# Walk-Through: A Nanobody Against the Bacterial Ribonuclease VapC

The target was VapC, a bacterial ribonuclease best known as the toxin half of a toxin–antitoxin pair.

Target sequence: MTRVVVDTSAWSLALRRRRPQPSSPIVQKLAALLGDGPPIVLLGIIVQELLQGLRSPGQFKRVLQALAPFPLLEPTREDYIEAARLRNTCAANGIQAGTIDCLIATLCLRRDCLLLTADADFEAIARHTPLRLL

The binder was a nanobody, a single antibody domain that meets its target mainly through three loops, CDR1, CDR2 and CDR3.

Starting nanobody sequence: QVQLQESGGGLVQAGGSLRLSCAASRSVSSFISMNWYRQPPGMQRELVATIQRDDFTAYADSVKGRFTISRDRARNTVYLQMNSLKPEDTGVYYCNARELKDVGSKIEEYWGQGTQVTVSS

Structure prediction before any mutation:
Amino acid sequence: MTRVVVDTSAWSLALRRRRPQPSSPIVQKLAALLGDGPPIVLLGIIVQELLQGLRSPGQFKRVLQALAPFPLLEPTREDYIEAARLRNTCAANGIQAGTIDCLIATLCLRRDCLLLTADADFEAIARHTPLRLL
Amino acid sequence: QVQLQESGGGLVQAGGSLRLSCAASRSVSSFISMNWYRQPPGMQRELVATIQRDDFTAYADSVKGRFTISRDRARNTVYLQMNSLKPEDTGVYYCNARELKDVGSKIEEYWGQGTQVTVSS
């Protein structure tokens, strides 16, 4: 019943890597979401990160089309402010979380979403926040 | 701290409609979601509908197309319009709110006392 944000690291494992395999729990979880799971949502920065690394026009178009069914969450001014607070809190606790990771985590928190990610930095954030990882 | 009061429950025949209301005792601007749960007789409480801060809504499969969640921010109230009711919809309906005051705090959950919905065949 809860929306799932899938970050760049998780999408990359499924879309740009050959042959997702059961040995990747993230790919298994994404496959379950695509089947009969909770709705997937995108963030604009995740769309940008996925596309900006693609040099082939054909590959760019293929990924763009694969992402088309999923709605975008749009950040508000308050979301950006809270993402800055999160980054300051992380720094104060010795967590090296980047600007984009803090924005993603903040949106998940403020929109009551789960996060599917292969990036270990979010595990550190989740130990200090109510961020829920799928 | 936050009180949630449900109303609008009752007895209705199958095929009928009810509108539940959940009034919050203060502004809901810090709520990340407000939710309707139900507890059928002898069963566990289950999530029925959610409305999130950005007005995203979602429904359990068993109620999709029949139930609609909505919000009146000025009245600090969330509604559940229940149409085409079935005997299986019988249960105690609970309002729930999840509050995040800032991204570094814990999520607080608030529950109403519930309102009985009984759908007769």

Both chains are numbered sequentially from their first residue. Structures and binding outcomes alike were computed, so experiments might tell a different story.

The site on VapC combined helix residues (Glu82, Leu86, Thr89, Thr106, Leu109, Arg110, Arg111 and His128) with loop residues (Met1, Arg3, Pro39, Leu73, Asp112, Thr129, Pro130 and Arg132). It was rich in arginine, with a greasy patch around Leu86 and Leu109.

In the starting nanobody, CDR2 covered the target's Met1 and Arg3, and its Asp54 formed salt bridges with the target's Arg3 and Arg111. CDR3 placed Val103 on the greasy patch and paired Arg98 with the target's Asp112. This nanobody was the first baseline; each design below was compared with the baseline of its moment.

## 1. Phe56Leu/Gly104Glu

The first design changed Phe56 in CDR2 to leucine and Gly104 in CDR3 to glutamate. It was far less likely to bind, by the model, so the baseline stayed. Phe56 had rested against the target's Arg3, while Gly104 only grazed His128. With both mutations, the model found no placement it could trust. Leucine lacks the flat ring that phenylalanine offered Arg3, which may have mattered, but the glutamate came with it and the two effects cannot be separated.

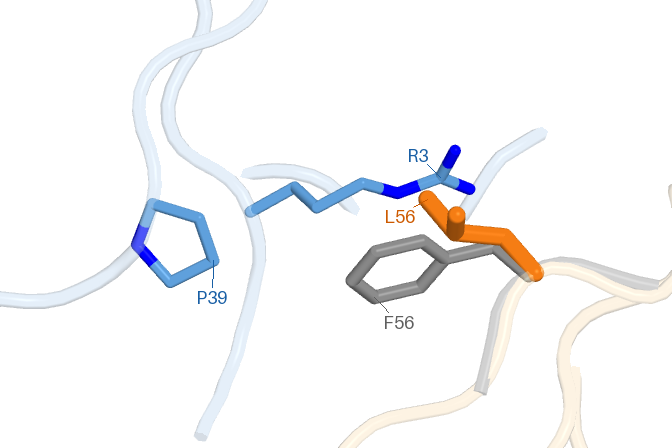
Phe56Leu near the target's Arg3 and Pro39, with the old side chain in gray, the new one in orange and target residues in blue, laid onto the earlier pose. These views use one predicted model apiece and draw its polar contacts as dashes; the description keeps to bonds found in a majority of the models.

## 2. Ser33Tyr/Leu100Val

Here Ser33 in CDR1 became tyrosine and Leu100 in CDR3 became valine. The pair was predicted to be strongly deleterious, and the baseline was kept. Ser33 had hydrogen-bonded to the target's Asp112, and Leu100 had sat against the target's Leu109. Neither contact could be followed into the new design, whose position on VapC was left unresolved. Tyrosine is much larger than serine and may have crowded this spot, though the shorter valine could also have contributed.

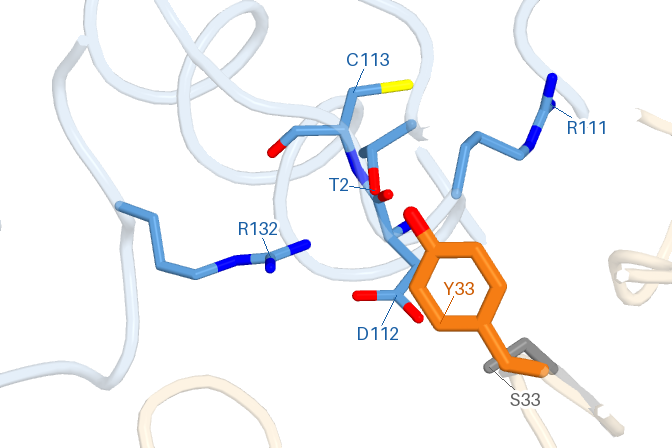
Ser33Tyr near the target's Arg111, Asp112 and Arg132, laid onto the earlier pose.

## 3. Phe56Met/Gly104Met

This design put methionine at both position 56 in CDR2 and position 104 in CDR3. It was predicted to be neutral, and the baseline did not change. Met56 still covered the target's Arg3 and also reached Pro71, while Met104 gained contact with the target's Thr89 and His128. Nearby, the binder's Gln52 lost its hydrogen bond to Arg3 but stayed in contact with it. The gains and the loss may have offset each other; long, flexible methionine at least kept Arg3 covered.

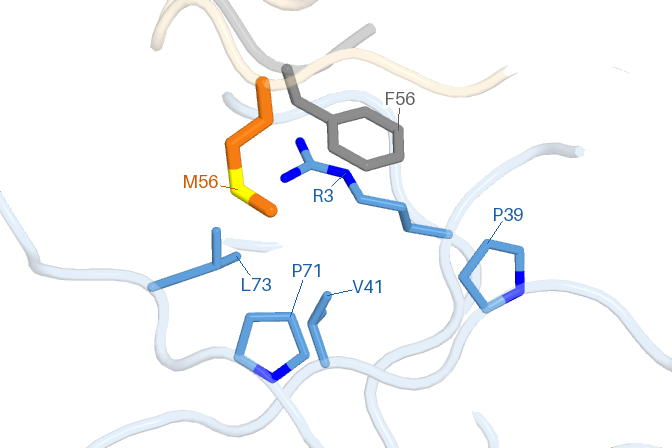
Phe56Met near the target's Arg3, Pro39 and Pro71.

## 4. Arg53Gln/Phe56Tyr

Two CDR2 mutations came next: Arg53 to glutamine and Phe56 to tyrosine. Together they were predicted to strengthen binding, and this design became the new baseline. Arg53 had sat close to the target's Arg110, positive beside positive. Gln53 made only slight contact with Arg110 and Arg111, but carried no charge. Tyr56 kept its ring against the target's Arg3. Relief of the repulsion is a plausible reason for the gain, although tyrosine's share is unknown.

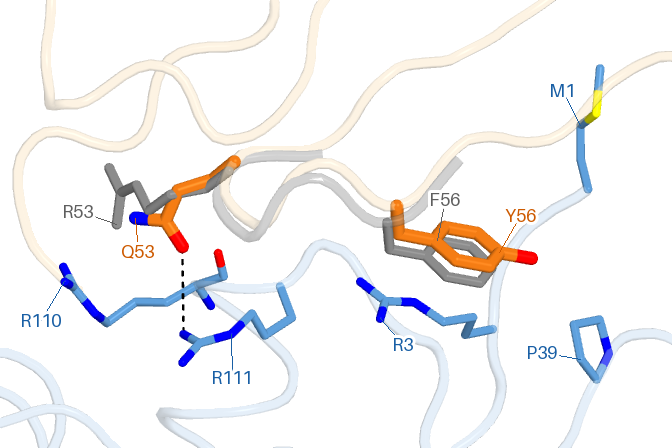
Arg53Gln/Phe56Tyr near the target's Arg3, Arg110 and Arg111.

## 5. Leu100Ile/Gly104Glu

In CDR3, Leu100 was changed to isoleucine and Gly104 to glutamate. The result was expected to be a weaker binder, so the baseline held. Ile100 kept its contact with the target's Leu109 and added Pro130, and Glu104 made a hydrogen bond to the target's Thr89. Between them, however, Val103 lost both its backbone hydrogen bond to the target's Glu82 and its packing there. One possible reason is that the new glutamate's negative charge was unwelcome near Glu82.

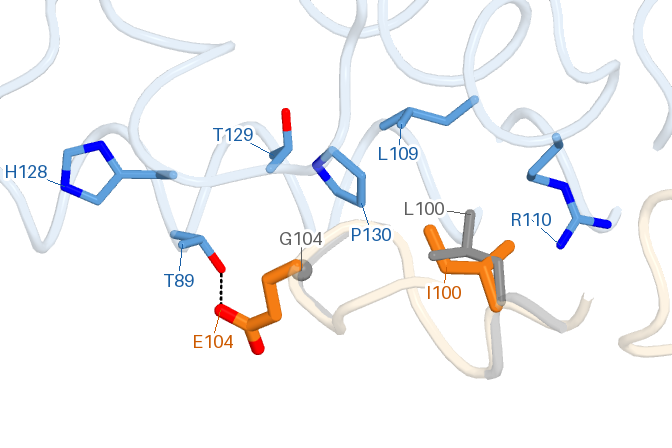
Leu100Ile/Gly104Glu near the target's Thr89, Leu109 and Pro130.

## 6. Ser33Ala/Gly104Ser

This design replaced Ser33 in CDR1 with alanine and Gly104 in CDR3 with serine. It was more likely to bind, by the model, and became the baseline. On paper that was surprising: Ser33 gave up its hydrogen bond to the target's Asp112, and Ala33 made only faint contact there. Ser104 touched the target's Thr89 and His128 just as lightly. These contacts do not explain the improvement. They do suggest that the hydrogen bond was dispensable in this setting.

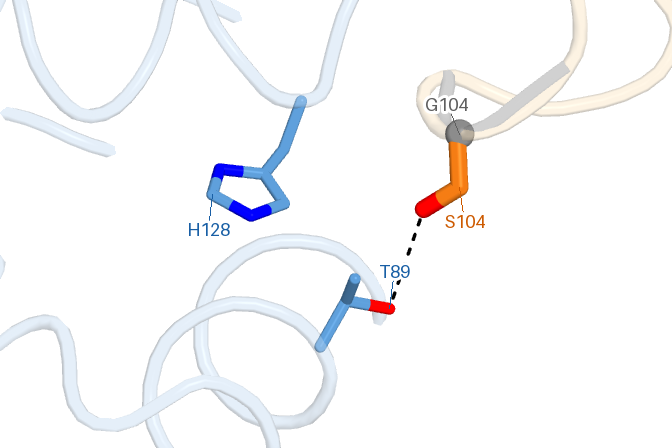
Gly104Ser near the target's Thr89 and His128.

## 7. Ile32Leu/Val103Phe

Next, Ile32 in CDR1 became leucine and Val103 in CDR3 became phenylalanine. The pair was predicted to weaken binding, and the baseline was retained. Leu32 touched the same target residues as before, Arg110 and Asp112. Phe103 still covered the target's Leu86, Thr106 and Leu109 and gained Glu82, but lost Arg110. The bulkier ring may have fitted this patch less well than compact valine, though the change at position 32 cannot be excluded.

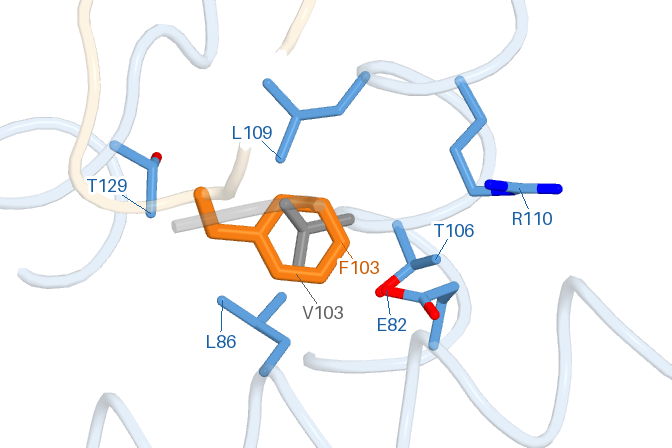
Val103Phe near the target's Glu82, Leu86, Leu109 and Arg110.

## 8. Ile32Val/Tyr56Leu

Ile32 in CDR1 was shortened to valine, and Tyr56 in CDR2 was changed to leucine. Binding was predicted to weaken severely, leaving the baseline in place. Ile32 had rested on the target's Arg110 and Asp112, and Tyr56 on its Arg3. The model no longer gave a dependable arrangement of the two proteins. As in design 1, leucine at position 56 removed a ring facing Arg3, a likely handicap, but valine's smaller surface may have added to it.

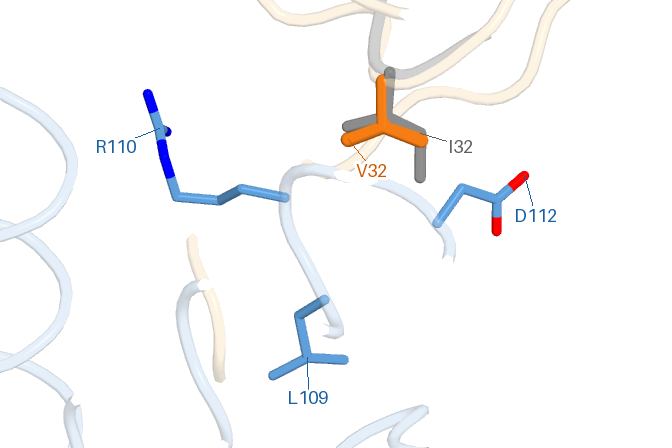
Ile32Val near the target's Leu109, Arg110 and Asp112.

## 9. Arg98His/Val103Gly

Both mutations fell in CDR3: Arg98 to histidine and Val103 to glycine. This design was predicted to be very harmful, and the baseline stood. Arg98 had formed a salt bridge with the target's Asp112, despite lying near the like-charged Arg132. Val103 had filled the patch formed by the target's Leu86, Thr106, Leu109 and Arg110. No reliable pose came back. Glycine has no side chain to cover that patch and histidine is a less dependable positive charge, so either loss could have contributed.

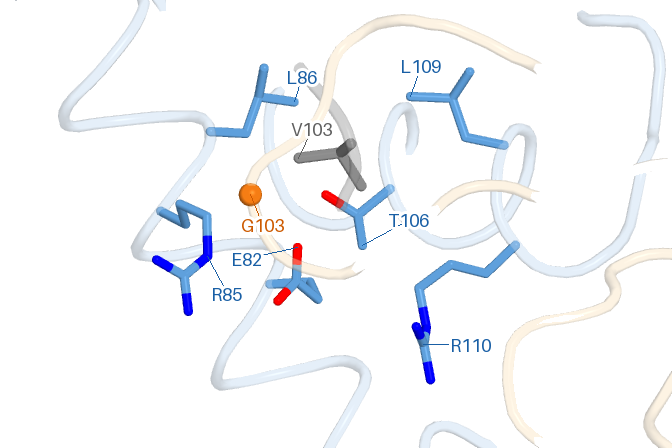
Val103Gly near the target's Leu86, Thr106, Leu109 and Arg110, laid onto the earlier pose.

## 10. Tyr56His/Ser105Gln

Tyr56 in CDR2 became histidine, while Ser105 in CDR3 became glutamine. The model expected a weaker binder, and the baseline remained. His56 still lay against the target's Arg3, and Gln105 met Pro130 as lightly as serine had. The binder's Ser104 even settled more firmly on the target's Thr89. The contact list therefore does not account for the decline. Histidine's smaller, more polar ring may simply have been a poorer partner for Arg3 than tyrosine's.

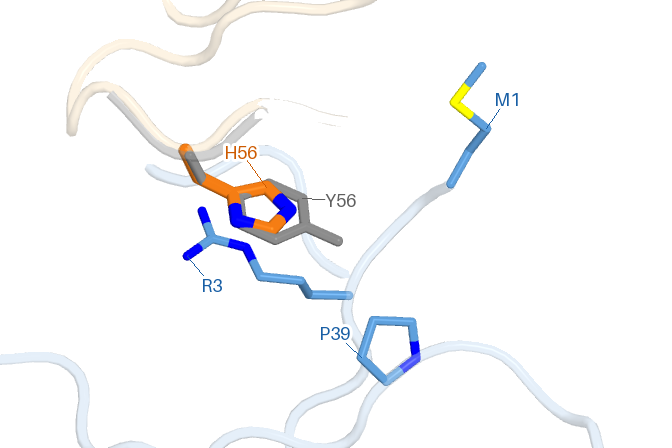
Tyr56His near the target's Met1, Arg3 and Pro39.

## 11. Gln52Ser/Lys106Pro

Here Gln52 in CDR2 was cut back to serine and Lys106 in CDR3 was replaced by proline. The change was predicted to be beneficial, and the design became the baseline. Gln52 lost its hydrogen bond to the target's Arg3, leaving Ser52 with slight contact to Arg3 and Arg111. Lys106 had brushed the target's Pro130; Pro106 had no lasting contact. Lost contacts cannot explain a gain. Proline restricts the backbone, so a steadier CDR3 is one possibility.

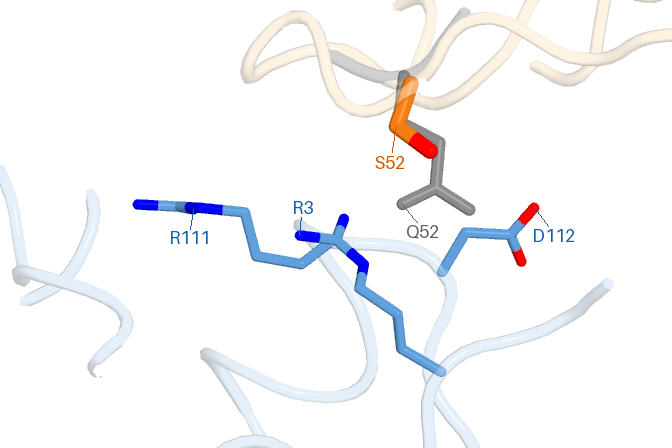
Gln52Ser near the target's Arg3, Arg111 and Asp112.

## 12. Asp54Phe/Tyr56Asn

Two CDR2 residues changed: Asp54 to phenylalanine and Tyr56 to asparagine. The design was far less likely to bind, by the model, and was not carried forward. Asp54 had formed salt bridges with the target's Arg3 and Arg111. In the new model the nanobody sat elsewhere on VapC, with Phe54 among the target's Trp11, Leu15, Leu34 and Ala66, and Asn56 on its Val27. Losing the negative charge that matched two arginines probably helped release the original site, though Tyr56 was lost too.

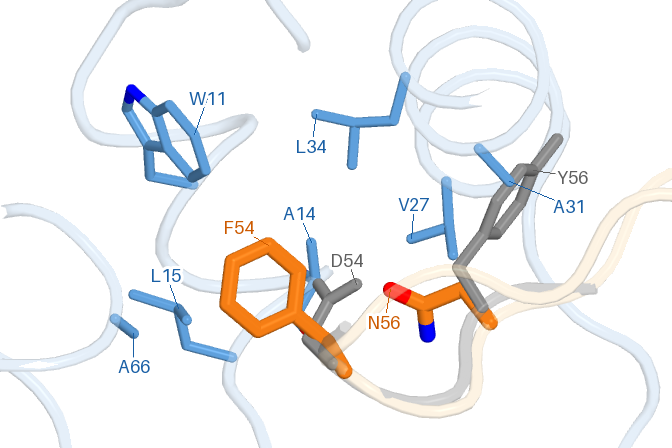
Asp54Phe/Tyr56Asn near the target's Trp11, Leu15, Val27 and Leu34, with the old binder laid onto the new pose.

## 13. Ser52Tyr/Tyr59Ser

In CDR2, Ser52 became tyrosine and Tyr59 became serine. Together they were predicted to be harmless but no help, so the baseline was unchanged. Tyr52 gained contact with the target's Asp112, whereas Ser59 lost the light touch Tyr59 had made on Met1. The added contact brought no predicted advantage, perhaps because both changes lay at the margin of the interface.

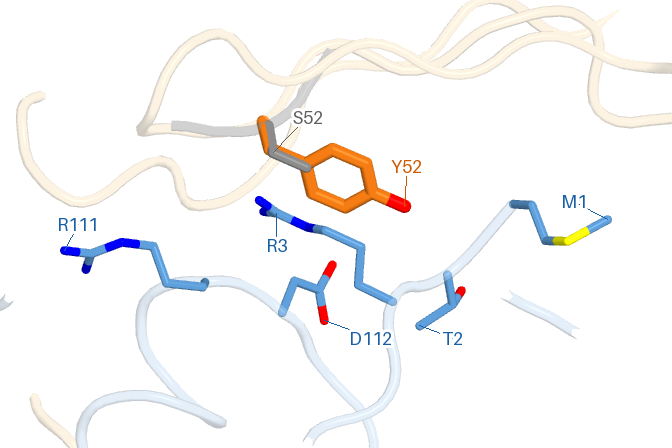
Ser52Tyr near the target's Arg3, Arg111 and Asp112.

## 14. Ala58Leu/Ser105Tyr

Ala58 in CDR2 was enlarged to leucine, and Ser105 in CDR3 to tyrosine. The pair was predicted to be highly deleterious, and the baseline stayed put. Ala58 had nestled against the target's Met1, while Ser105 had skimmed Pro130. With both enlarged, no trustworthy complex emerged. Excess bulk is the simplest suspicion, but which residue caused the trouble cannot be told.

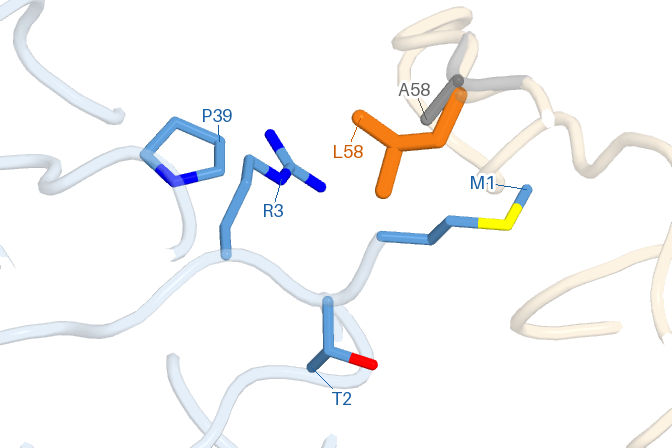
Ala58Leu near the target's Met1, Arg3 and Pro39, laid onto the earlier pose.

## 15. Tyr56Gln/Val103Glu

This design swapped Tyr56 in CDR2 for glutamine and Val103 in CDR3 for glutamate. It was expected to be a far weaker binder, and the baseline was kept. Tyr56 had covered the target's Arg3; Val103 had filled the patch around Leu86 and Leu109. The model lost confidence in where the nanobody sat. A negative charge suits that greasy patch poorly, a likely part of the problem, alongside the missing ring at position 56.

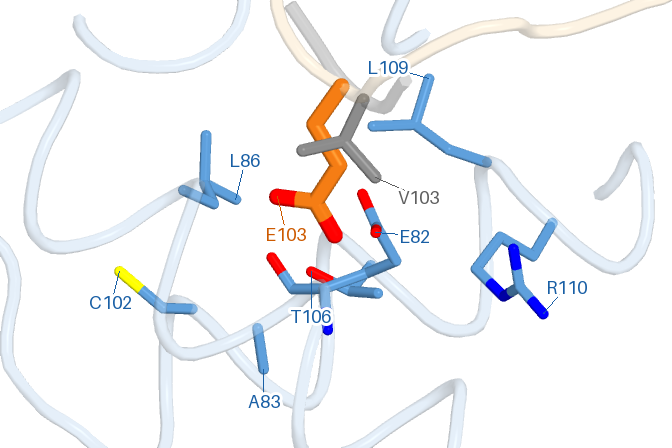
Val103Glu near the target's Glu82, Leu86, Leu109 and Arg110, laid onto the earlier pose.

## 16. Ser52Glu/Tyr56Gln

Ser52 in CDR2 became glutamate, again with Tyr56 changed to glutamine. Binding was predicted to weaken drastically, and the baseline was not replaced. Ser52 had lightly touched the target's Arg3 and Arg111, so a negative charge might have looked attractive there. Yet no credible pose resulted. Glutamine has no ring to lay on Arg3, which may have outweighed any benefit from Glu52, but the pair was not tested apart.

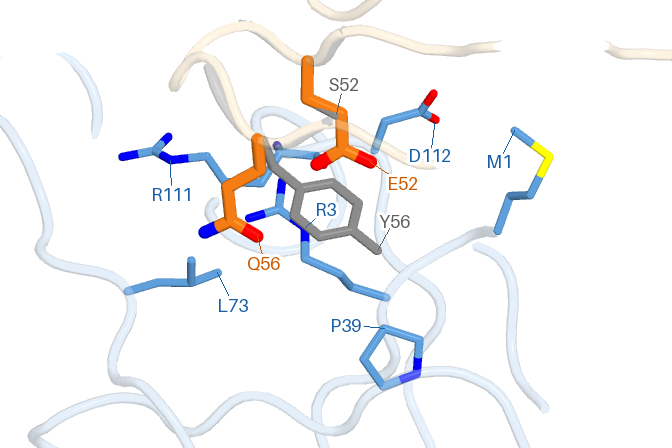
Ser52Glu/Tyr56Gln near the target's Arg3, Arg111 and Asp112, laid onto the earlier pose.

## The best design

The overall best was design 11, which combined Ser33Ala, Gln52Ser, Arg53Gln, Phe56Tyr, Gly104Ser and Lys106Pro. It was predicted to be a far stronger binder than the starting nanobody, with a confidently modelled interface.

Final nanobody sequence: QVQLQESGGGLVQAGGSLRLSCAASRSVSSFIAMNWYRQPPGMQRELVATISQDDYTAYADSVKGRFTISRDRARNTVYLQMNSLKPEDTGVYYCNARELKDVSSPIEEYWGQGTQVTVSS

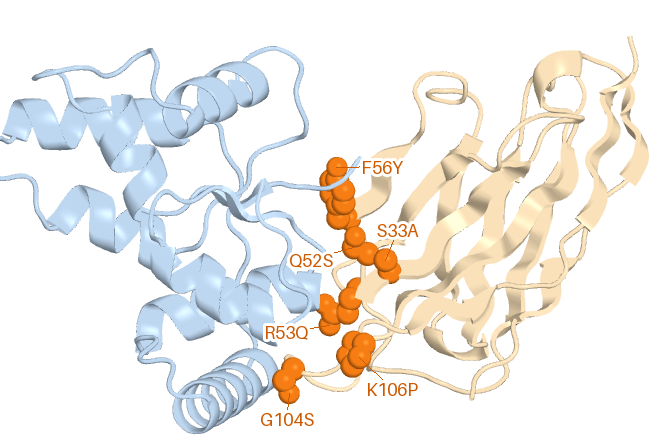
The whole final complex, with VapC in pale blue, the nanobody in pale orange and the side chains that differ from the start as orange spheres.

## What this target wants from a binder

The predictions favored a negative charge at position 54, where aspartate paired with the target's Arg3 and Arg111, and a positive one at 98, where arginine paired with Asp112. Each was replaced only once, alongside another mutation, so the support is suggestive.

Position 56 wanted a side chain that covered the target's Arg3. Tyrosine appeared in the best design and methionine was tolerated in an earlier one; histidine, leucine, asparagine and glutamine all appeared in weaker designs. An aromatic ring was thus favored, not strictly required.

Position 103 called for a compact, nonpolar residue on the target's Leu86 and Leu109. Valine served there, while designs with phenylalanine, glycine or glutamate all fared worse. Keeping Ile32, Leu100 and Ala58 was also favored, though their replacements were never tested alone.

At the edges, less was often enough. Small residues at 33, 52 and 104 belonged to the best design, even where hydrogen bonds were lost. The predictions advised against an arginine at 53 beside the target's Arg110, and gave reason for caution about glutamate at 104 and added bulk at 33, 58 or 105. Because mutations came in pairs, these remain leads to test one at a time.